Reshaping a minibinder against a serralysin C-terminal domain protein

The binder covered a patch near the start of the target's sequence, where short strands alternate with glycine-rich loops and hydrophobic side chains lie among several aspartates. The target was a peptidase M10 serralysin C-terminal domain-containing protein from the Telluria group, possibly just one domain of it. All structures and outcomes here were computed, and none was confirmed by experiment.

Target sequence: MADALDGGAGNDTIYGGNGNDTITGGAGSDALNGGSGNDAFRFVNFNQGADNISDFISKTDVIQVLGTGFGLQAGNAVILRTGSSTPATSGTDPQFLYNTTSGALYFDQDGEGTAHDAVQILTLIGQKTLVASDIVVVEM

Starting minibinder, 67 residues: SSDLKLIIKDLKGDPGDVEVIMSIFIENAGKFSIEELKKVLEEELAKRVGNWKVEARGNQLIIQNTQ

Computed backbone of the complex, before any changes:
Amino acid sequence: MADALDGGAGNDTIYGGNGNDTITGGAGSDALNGGSGNDAFRFVNFNQGADNISDFISKTDVIQVLGTGFGLQAGNAVILRTGSSTPATSGTDPQFLYNTTSGALYFDQDGEGTAHDAVQILTLIGQKTLVASDIVVVEM
Amino acid sequence: SSDLKLIIKDLKGDPGDVEVIMSIFIENAGKFSIEELKKVLEEELAKRVGNWKVEARGNQLIIQNTQ
Repeated sequence: MADALDGGAGNDTIYGGNGNDTITGGAGSDALNGGSGNDAFRFVNFNQGADNISDFISKTDVIQVLGTGFGLQAGNAVILRTGSSTPATSGTDPQFLYNTTSGALYFDQDGEGTAHDAVQILTLIGQKTLVASDIVVVEM
Repeated sequence: SSDLKLIIKDLKGDPGDVEVIMSIFIENAGKFSIEELKKVLEEELAKRVGNWKVEARGNQLIIQNTQ
């Protein structure tokens, strides 16, 4: 049974246990563990602190980002750049940058645009594999 | 339901107590009802520094240290 967990404000620890869960850490730096099952780690926007996800499994779990909060269109593929150090951006479209050494995932809302810097939204503990299809844009 | 969930709101940032709560939860969630697990956690947290509250809300245990 799919359950929705929301930590709200504060630095929270959330454990989903069994089942396919949707976990929103909320504001603050949260520690998130989906447990068993196909879990979704949901982010309403990119400005609410960075969360640690301890058990992410590529192609089993997903990172959900709300289109309105990230300036993305639901259903569209995301741009993800990956590297052993935080990758340079390319182009001015919104894009995600993944550092495979640290597990840090960043979002840059204007790419090579100079108005905004990339913002860290999460860390995948254990240097987990992440591919673009693991990040899905959803509507509320 | 057997699908119990855990949310720990640790405003003080004390990782030792969080680890104990997680360990108790993971070991016992498949064995105990949410009310039984709430009591076990209340007994353990009473031994610890802080003002810990344990709330059962549906299938979620919400545990908070307000001190």

The binder's first strand paired with a target strand through backbone hydrogen bonds, while its first helix rested against target Y15. Each round made one or two swaps in the baseline, meaning the best design so far, and was compared with it. Swaps always refer to binder residues.

Round 1 tried L6M in the first strand, where L6 made a backbone hydrogen bond with target Y15. Predicted binding was essentially unchanged, and the baseline stayed. M6 kept that bond, and binder K9 gained packing against target D12. A bond between backbones needs no particular side chain, and methionine was probably a close enough hydrophobic substitute.

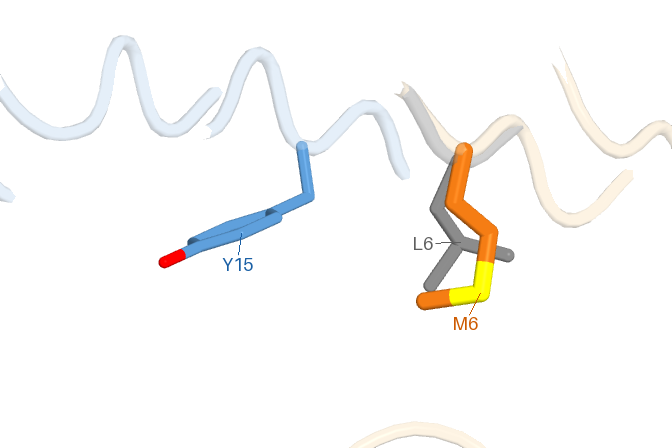
L6M beside target Y15, with the old side chain gray, the new one orange and the target blue. The close-ups each come from a single predicted structure, whose polar contacts are dashed; the description keeps to bonds found in a majority of the models.

Round 2 combined L6N with M22Q. Both old residues touched target Y15, L6 through its backbone and M22 by packing from the first helix. The variant was predicted to bind far more weakly and was dropped. It could not be placed reliably on the target, so its contacts were unknown. Making two hydrophobic side chains polar may have loosened the strand and helix around the tyrosine.

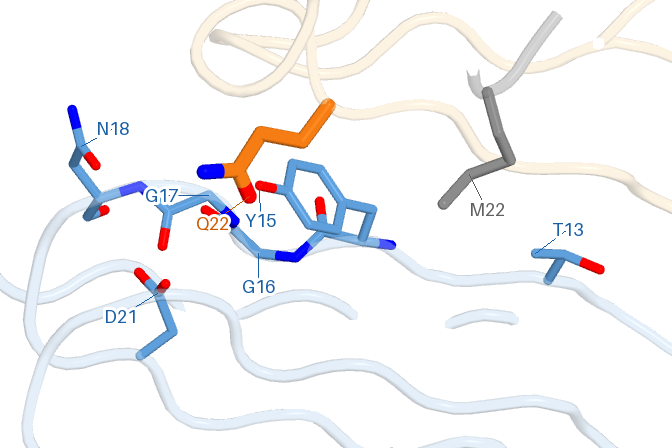
M22Q, with the variant overlaid on the earlier design's pose, near target T13, Y15, N18 and D21.

Round 3 made I7F and N59D. In the first strand, I7 nestled against target L5 and I14, while loop residue N59 hydrogen-bonded to target D3. Much weaker binding was predicted, and neither swap was kept. No dependable binding arrangement emerged. Phenylalanine may have been too bulky for the hydrophobic patch, or the new aspartate may have repelled target D3.

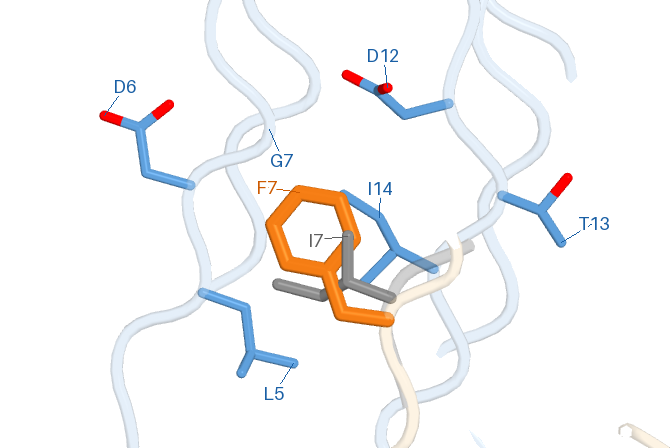
I7F among target residues including L5, D12 and I14.

Round 4 paired I8F with F25L. Strand residue I8 met target T13 through both packing and a backbone hydrogen bond, and helix residue F25 leaned on target Y15. The pair was predicted to bind about as tightly as the baseline, which stood. F8 kept the old contacts and also reached target Y15, whereas L25 had no consistent partner. Binder L6 and K9 gained packing against target Y15 and D12, respectively. Gains around the tyrosine may have offset the loss there.

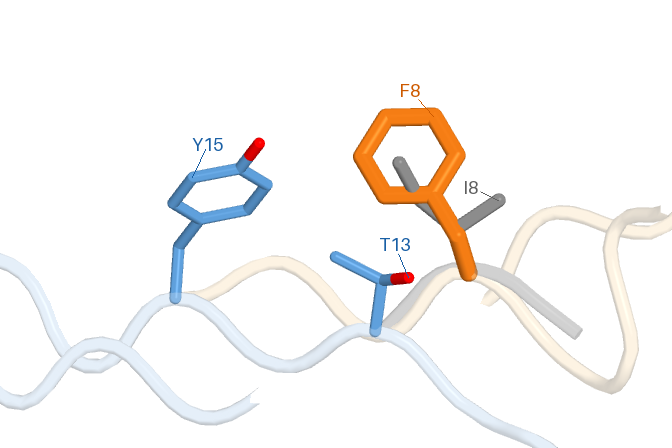
I8F next to target T13 and Y15.

Round 5 introduced K5R and N59R. From the first strand, K5 formed salt bridges with target D3 and D21, hydrogen-bonded to the target backbone at G16 and N18, and lay against target L5. N59 also bonded to target D3. The design was predicted to bind more weakly and was set aside. Its position on the target was uncertain. Arginine preserves lysine's charge, but its broad tip may have fitted that closely surrounded site poorly, though N59R could also have been responsible.

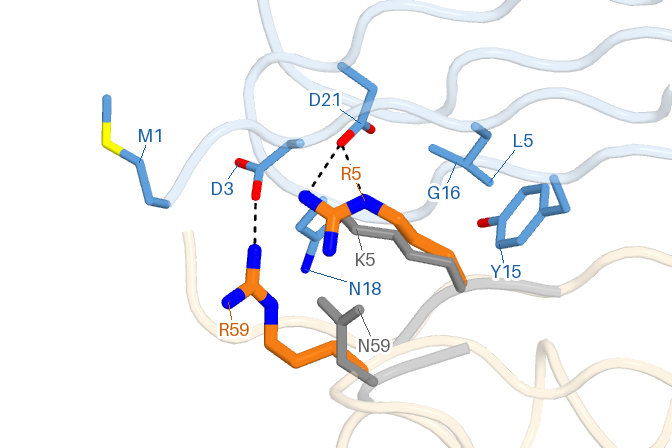
K5R and N59R with target residues including D3, L5, G16, N18 and D21.

Round 6 tested I26K and A29E. Helix residue I26 rested on target Y15, and A29, in the following loop, had no regular contact with the target. This variant was predicted to bind more tightly and became the baseline. K26 still lay against the tyrosine, E29 added a hydrogen bond to it, and binder K9 packed against target D12. Lysine's long carbon chain can cover a ring, while glutamate can accept a bond from a tyrosine hydroxyl. That plausibly explained the gain, although neither swap was tried alone.

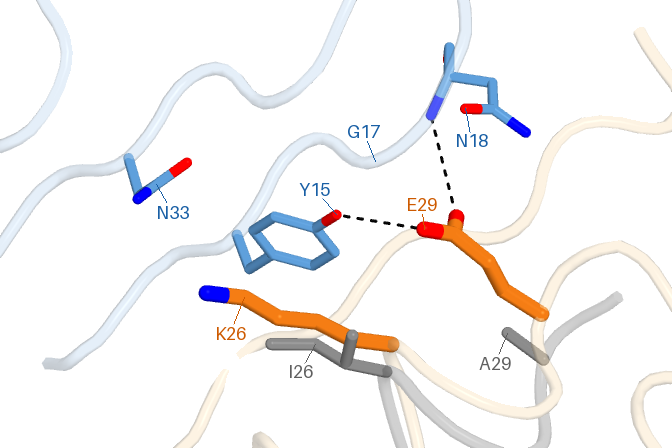
I26K and A29E near target Y15, G17, N18 and N33.

Round 7 made L4E and I8V. Loop residue L4 only grazed target G16 and G17, while I8 sat against target T13. Binding was predicted to be about the same, so the swaps were not adopted. E4 remained peripheral, and V8 kept the backbone bond but lost the packing. Other contacts shifted, with binder V18 settling against target T13 and binder K5 losing its packing against target D21. Valine favors strands, which may have been enough to preserve the pairing.

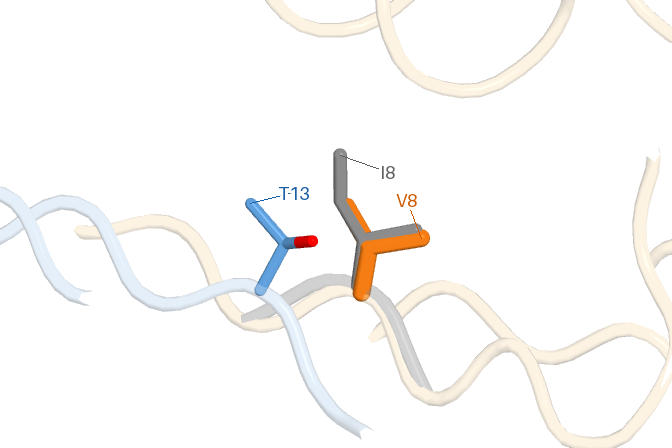
I8V alongside target T13.

Round 8 changed the same partner of target T13 with the single swap I8R. The prediction was for far weaker binding, and isoleucine stayed. The binder had no trustworthy placement on the target. Since phenylalanine and valine had been tolerated, position 8 probably needed hydrophobic character more than an exact shape, perhaps to hold the pairing strand in place.

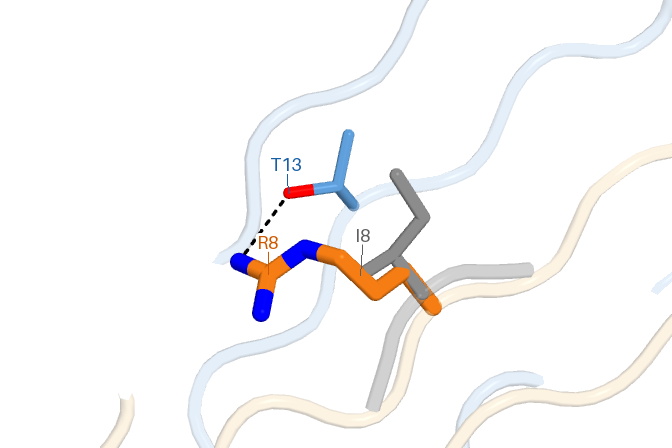
I8R alongside target T13.

Round 9 brought together L4V and L6F. L4 skimmed target G16 and G17, and in this baseline L6 packed against target Y15 as well as bonding to its backbone. The variant was predicted to bind more weakly and was discarded. V4 made no lasting contact. F6 kept both interactions, but binder F25 and K26 lost their packing against the tyrosine, suggesting that the larger ring had crowded the helix away.

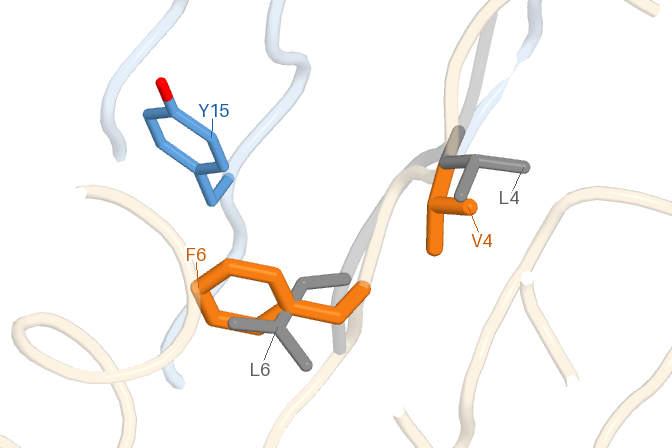
L6F and L4V with target Y15.

Round 10 tried S1Y and M22F. At the binder's tip, S1 hydrogen-bonded to target D3, while M22 pressed on target Y15. Weaker binding was predicted, leaving the baseline in place. Y1 lost the bond and merely brushed target N18, and F22 still touched the tyrosine. The binder's own D3 now lay near target D3, so repulsion and the missing bond may both have contributed. A poorer fit of the rigid F22 could not be excluded.

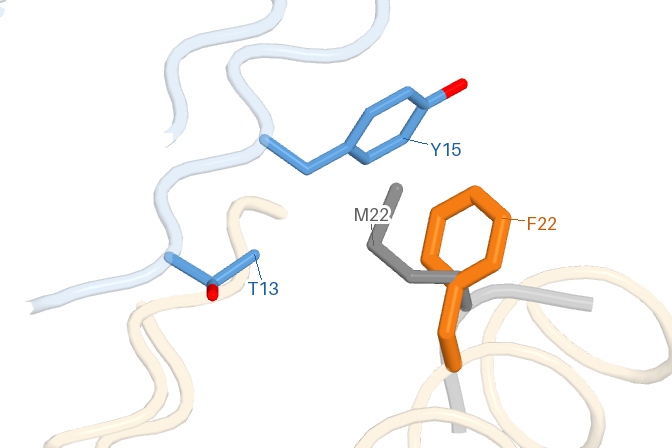
M22F beside target T13 and Y15.

Round 11 combined I8N and D10K. I8 paired with target T13, and loop residue D10 extended the backbone bonding to target N11 and D12. The result was predicted to bind much more weakly and was not kept. No reliable complex was available to inspect. Asparagine is polar and a poor strand former, which fitted the apparent hydrophobic preference at position 8, but the charge reversal at position 10 may also have mattered.

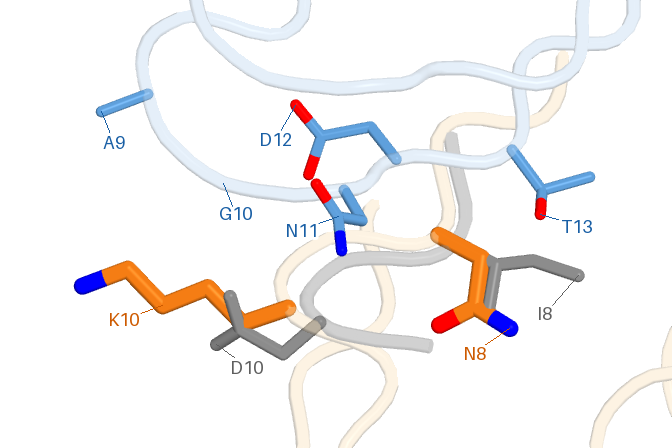
I8N and D10K along target A9 through T13.

Round 12 made L4P alone, replacing the leucine that lightly touched target G16 and G17. Tighter binding was predicted, and the proline joined the baseline. P4 itself only grazed target G16, while binder E29 gained packing against target Y15. Direct contact explained little. Proline restricts backbone motion, so it may have steadied the entry to the first strand, just ahead of binder K5, in a way that glutamate and valine could not.

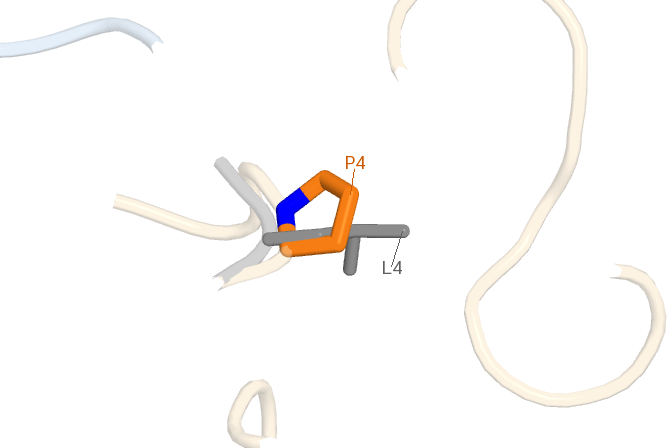
L4P, with no target residue near enough to be drawn.

Round 13 paired L6M with I7N. L6 lay against target Y15, and I7 against target L5 and I14. This design was predicted to bind far more weakly and was dropped. M6 preserved its contacts, but N7 made only glancing ones, and binder S1 lost its packing against target M1. Because L6M alone had been neutral earlier, the likely cause was a small polar side chain leaving the hydrophobic patch poorly covered.

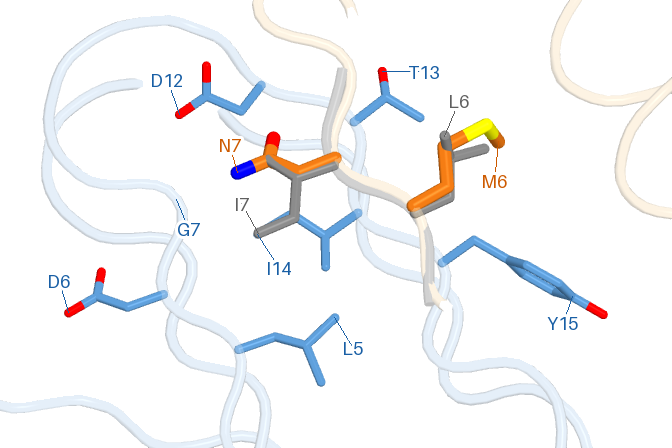
I7N and L6M with target residues including L5, I14 and Y15.

Round 14 introduced V18L and G30D. Helix residue V18 was by then only just touching target T13, and loop residue G30 had no stable partner on the target. The variant was predicted to bind more tightly, and both swaps were carried forward. L18 remained a marginal contact, but D30 hydrogen-bonded to target N18, and binder D10 gained bonds to the backbone of target N11. Aspartate is a good acceptor for an asparagine amide, making that bond a plausible contributor, though the two swaps were not separated.

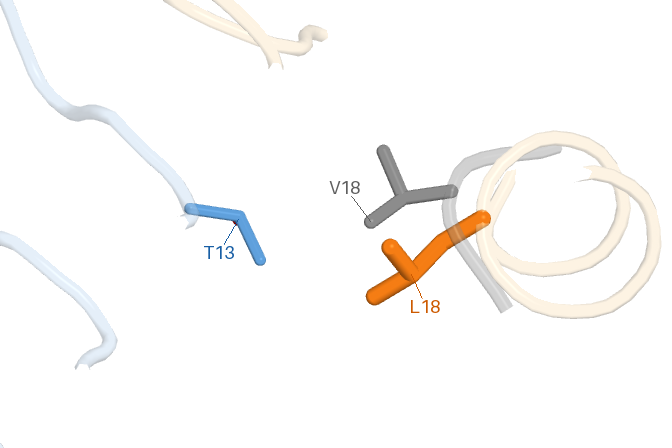
V18L near target T13.

Round 15 tested D10P and S23D. D10 bonded to target N11 and D12, whereas helix residue S23 did not consistently reach the target. Predicted binding was much weaker, so the baseline held. P10 lost the hydrogen bonds and scarcely met those residues, and D23 found no partner. Proline lacks a backbone amide hydrogen, which probably made it unsuitable where the backbone did the bonding.

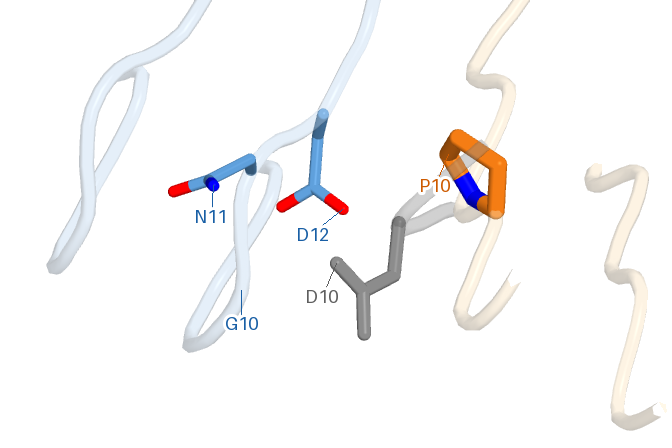
D10P beside target G10, N11 and D12.

Round 16 applied D10P by itself, again replacing the partner of target N11 and D12. It too was predicted to bind far more weakly and was rejected. P10 packed against target G10 and N11 but made none of the hydrogen bonds. The proline alone was therefore enough for a large loss, apparently because packing could not replace those bonds.

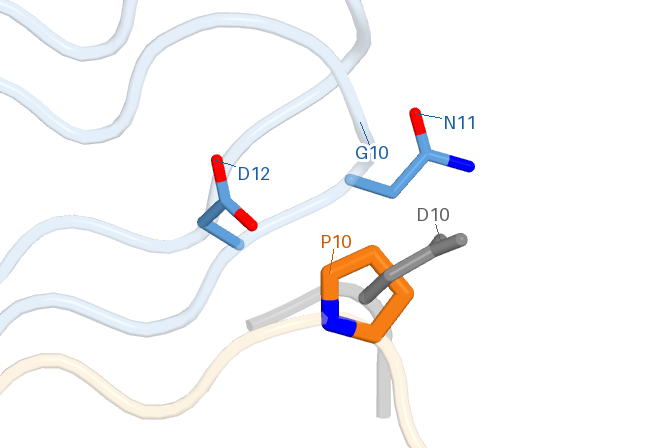
D10P as a single swap, with target G10, N11 and D12.

Round 17 made D14L in a loop and V40I in the second helix, where neither old residue had a persistent target contact. The design was predicted to bind much more weakly and was not retained. The new residues did not engage the target either, although binder S1 gained a backbone bond to target D3 and binder L18 packed against target T13. These contacts did not explain the loss, which may have arisen within the binder's own fold.

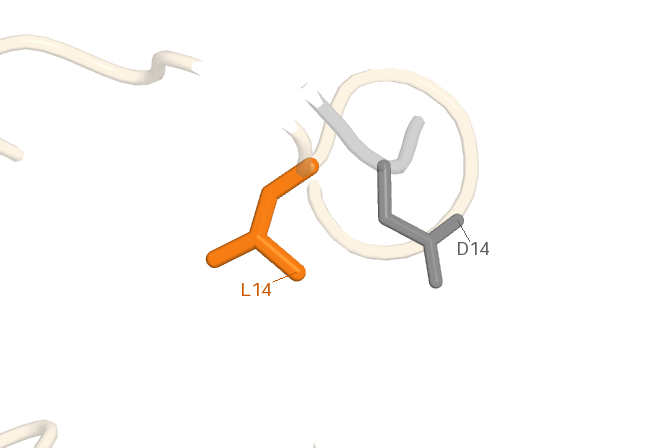
D14L, with no target residue close enough to show.

The best design was the baseline from round 14, carrying L4P, V18L, I26K, A29E and G30D. It was predicted to bind far more tightly than the starting design, with a confidently modelled interface.

Final sequence: SSDPKLIIKDLKGDPGDLEVIMSIFKENEDKFSIEELKKVLEEELAKRVGNWKVEARGNQLIIQNTQ

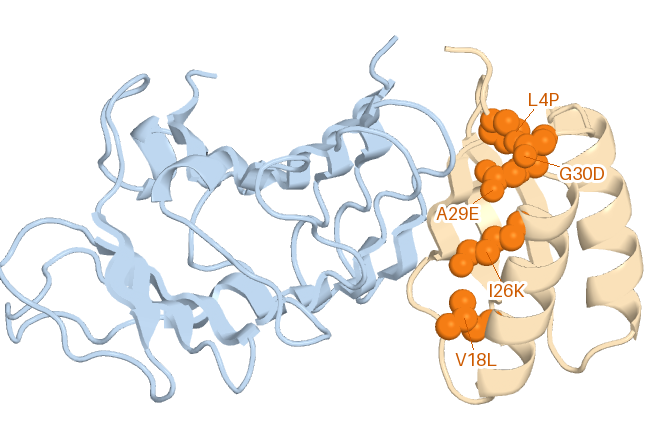
The whole final complex, with the target pale blue, the binder pale orange and the side chains that differ from the start as orange spheres.

The predictions favored a binder whose backbone paired with target Y15, T13 and N11 through positions 6, 8 and 10. Along that stretch, they favored leucine or methionine at 6, isoleucine at 7 against target L5 and I14, a hydrophobic residue at 8 and aspartate at 10. Lysines at 5 and 9 met the target's aspartates, although position 9 was never varied. Binder M22, F25 and K26 supplied packing around target Y15, acidic residues at 29 and 30 hydrogen-bonded to target Y15 and N18, and proline suited position 4.

The clearest things to avoid were arginine at 8 and proline at 10, each of which sharply weakened predicted binding on its own. Paired swaps also argued, less directly, against asparagine at 6, 7 or 8, phenylalanine at 6 or 7, disturbing the binder residues around target D3, and assuming that positions outside the interface were free to change.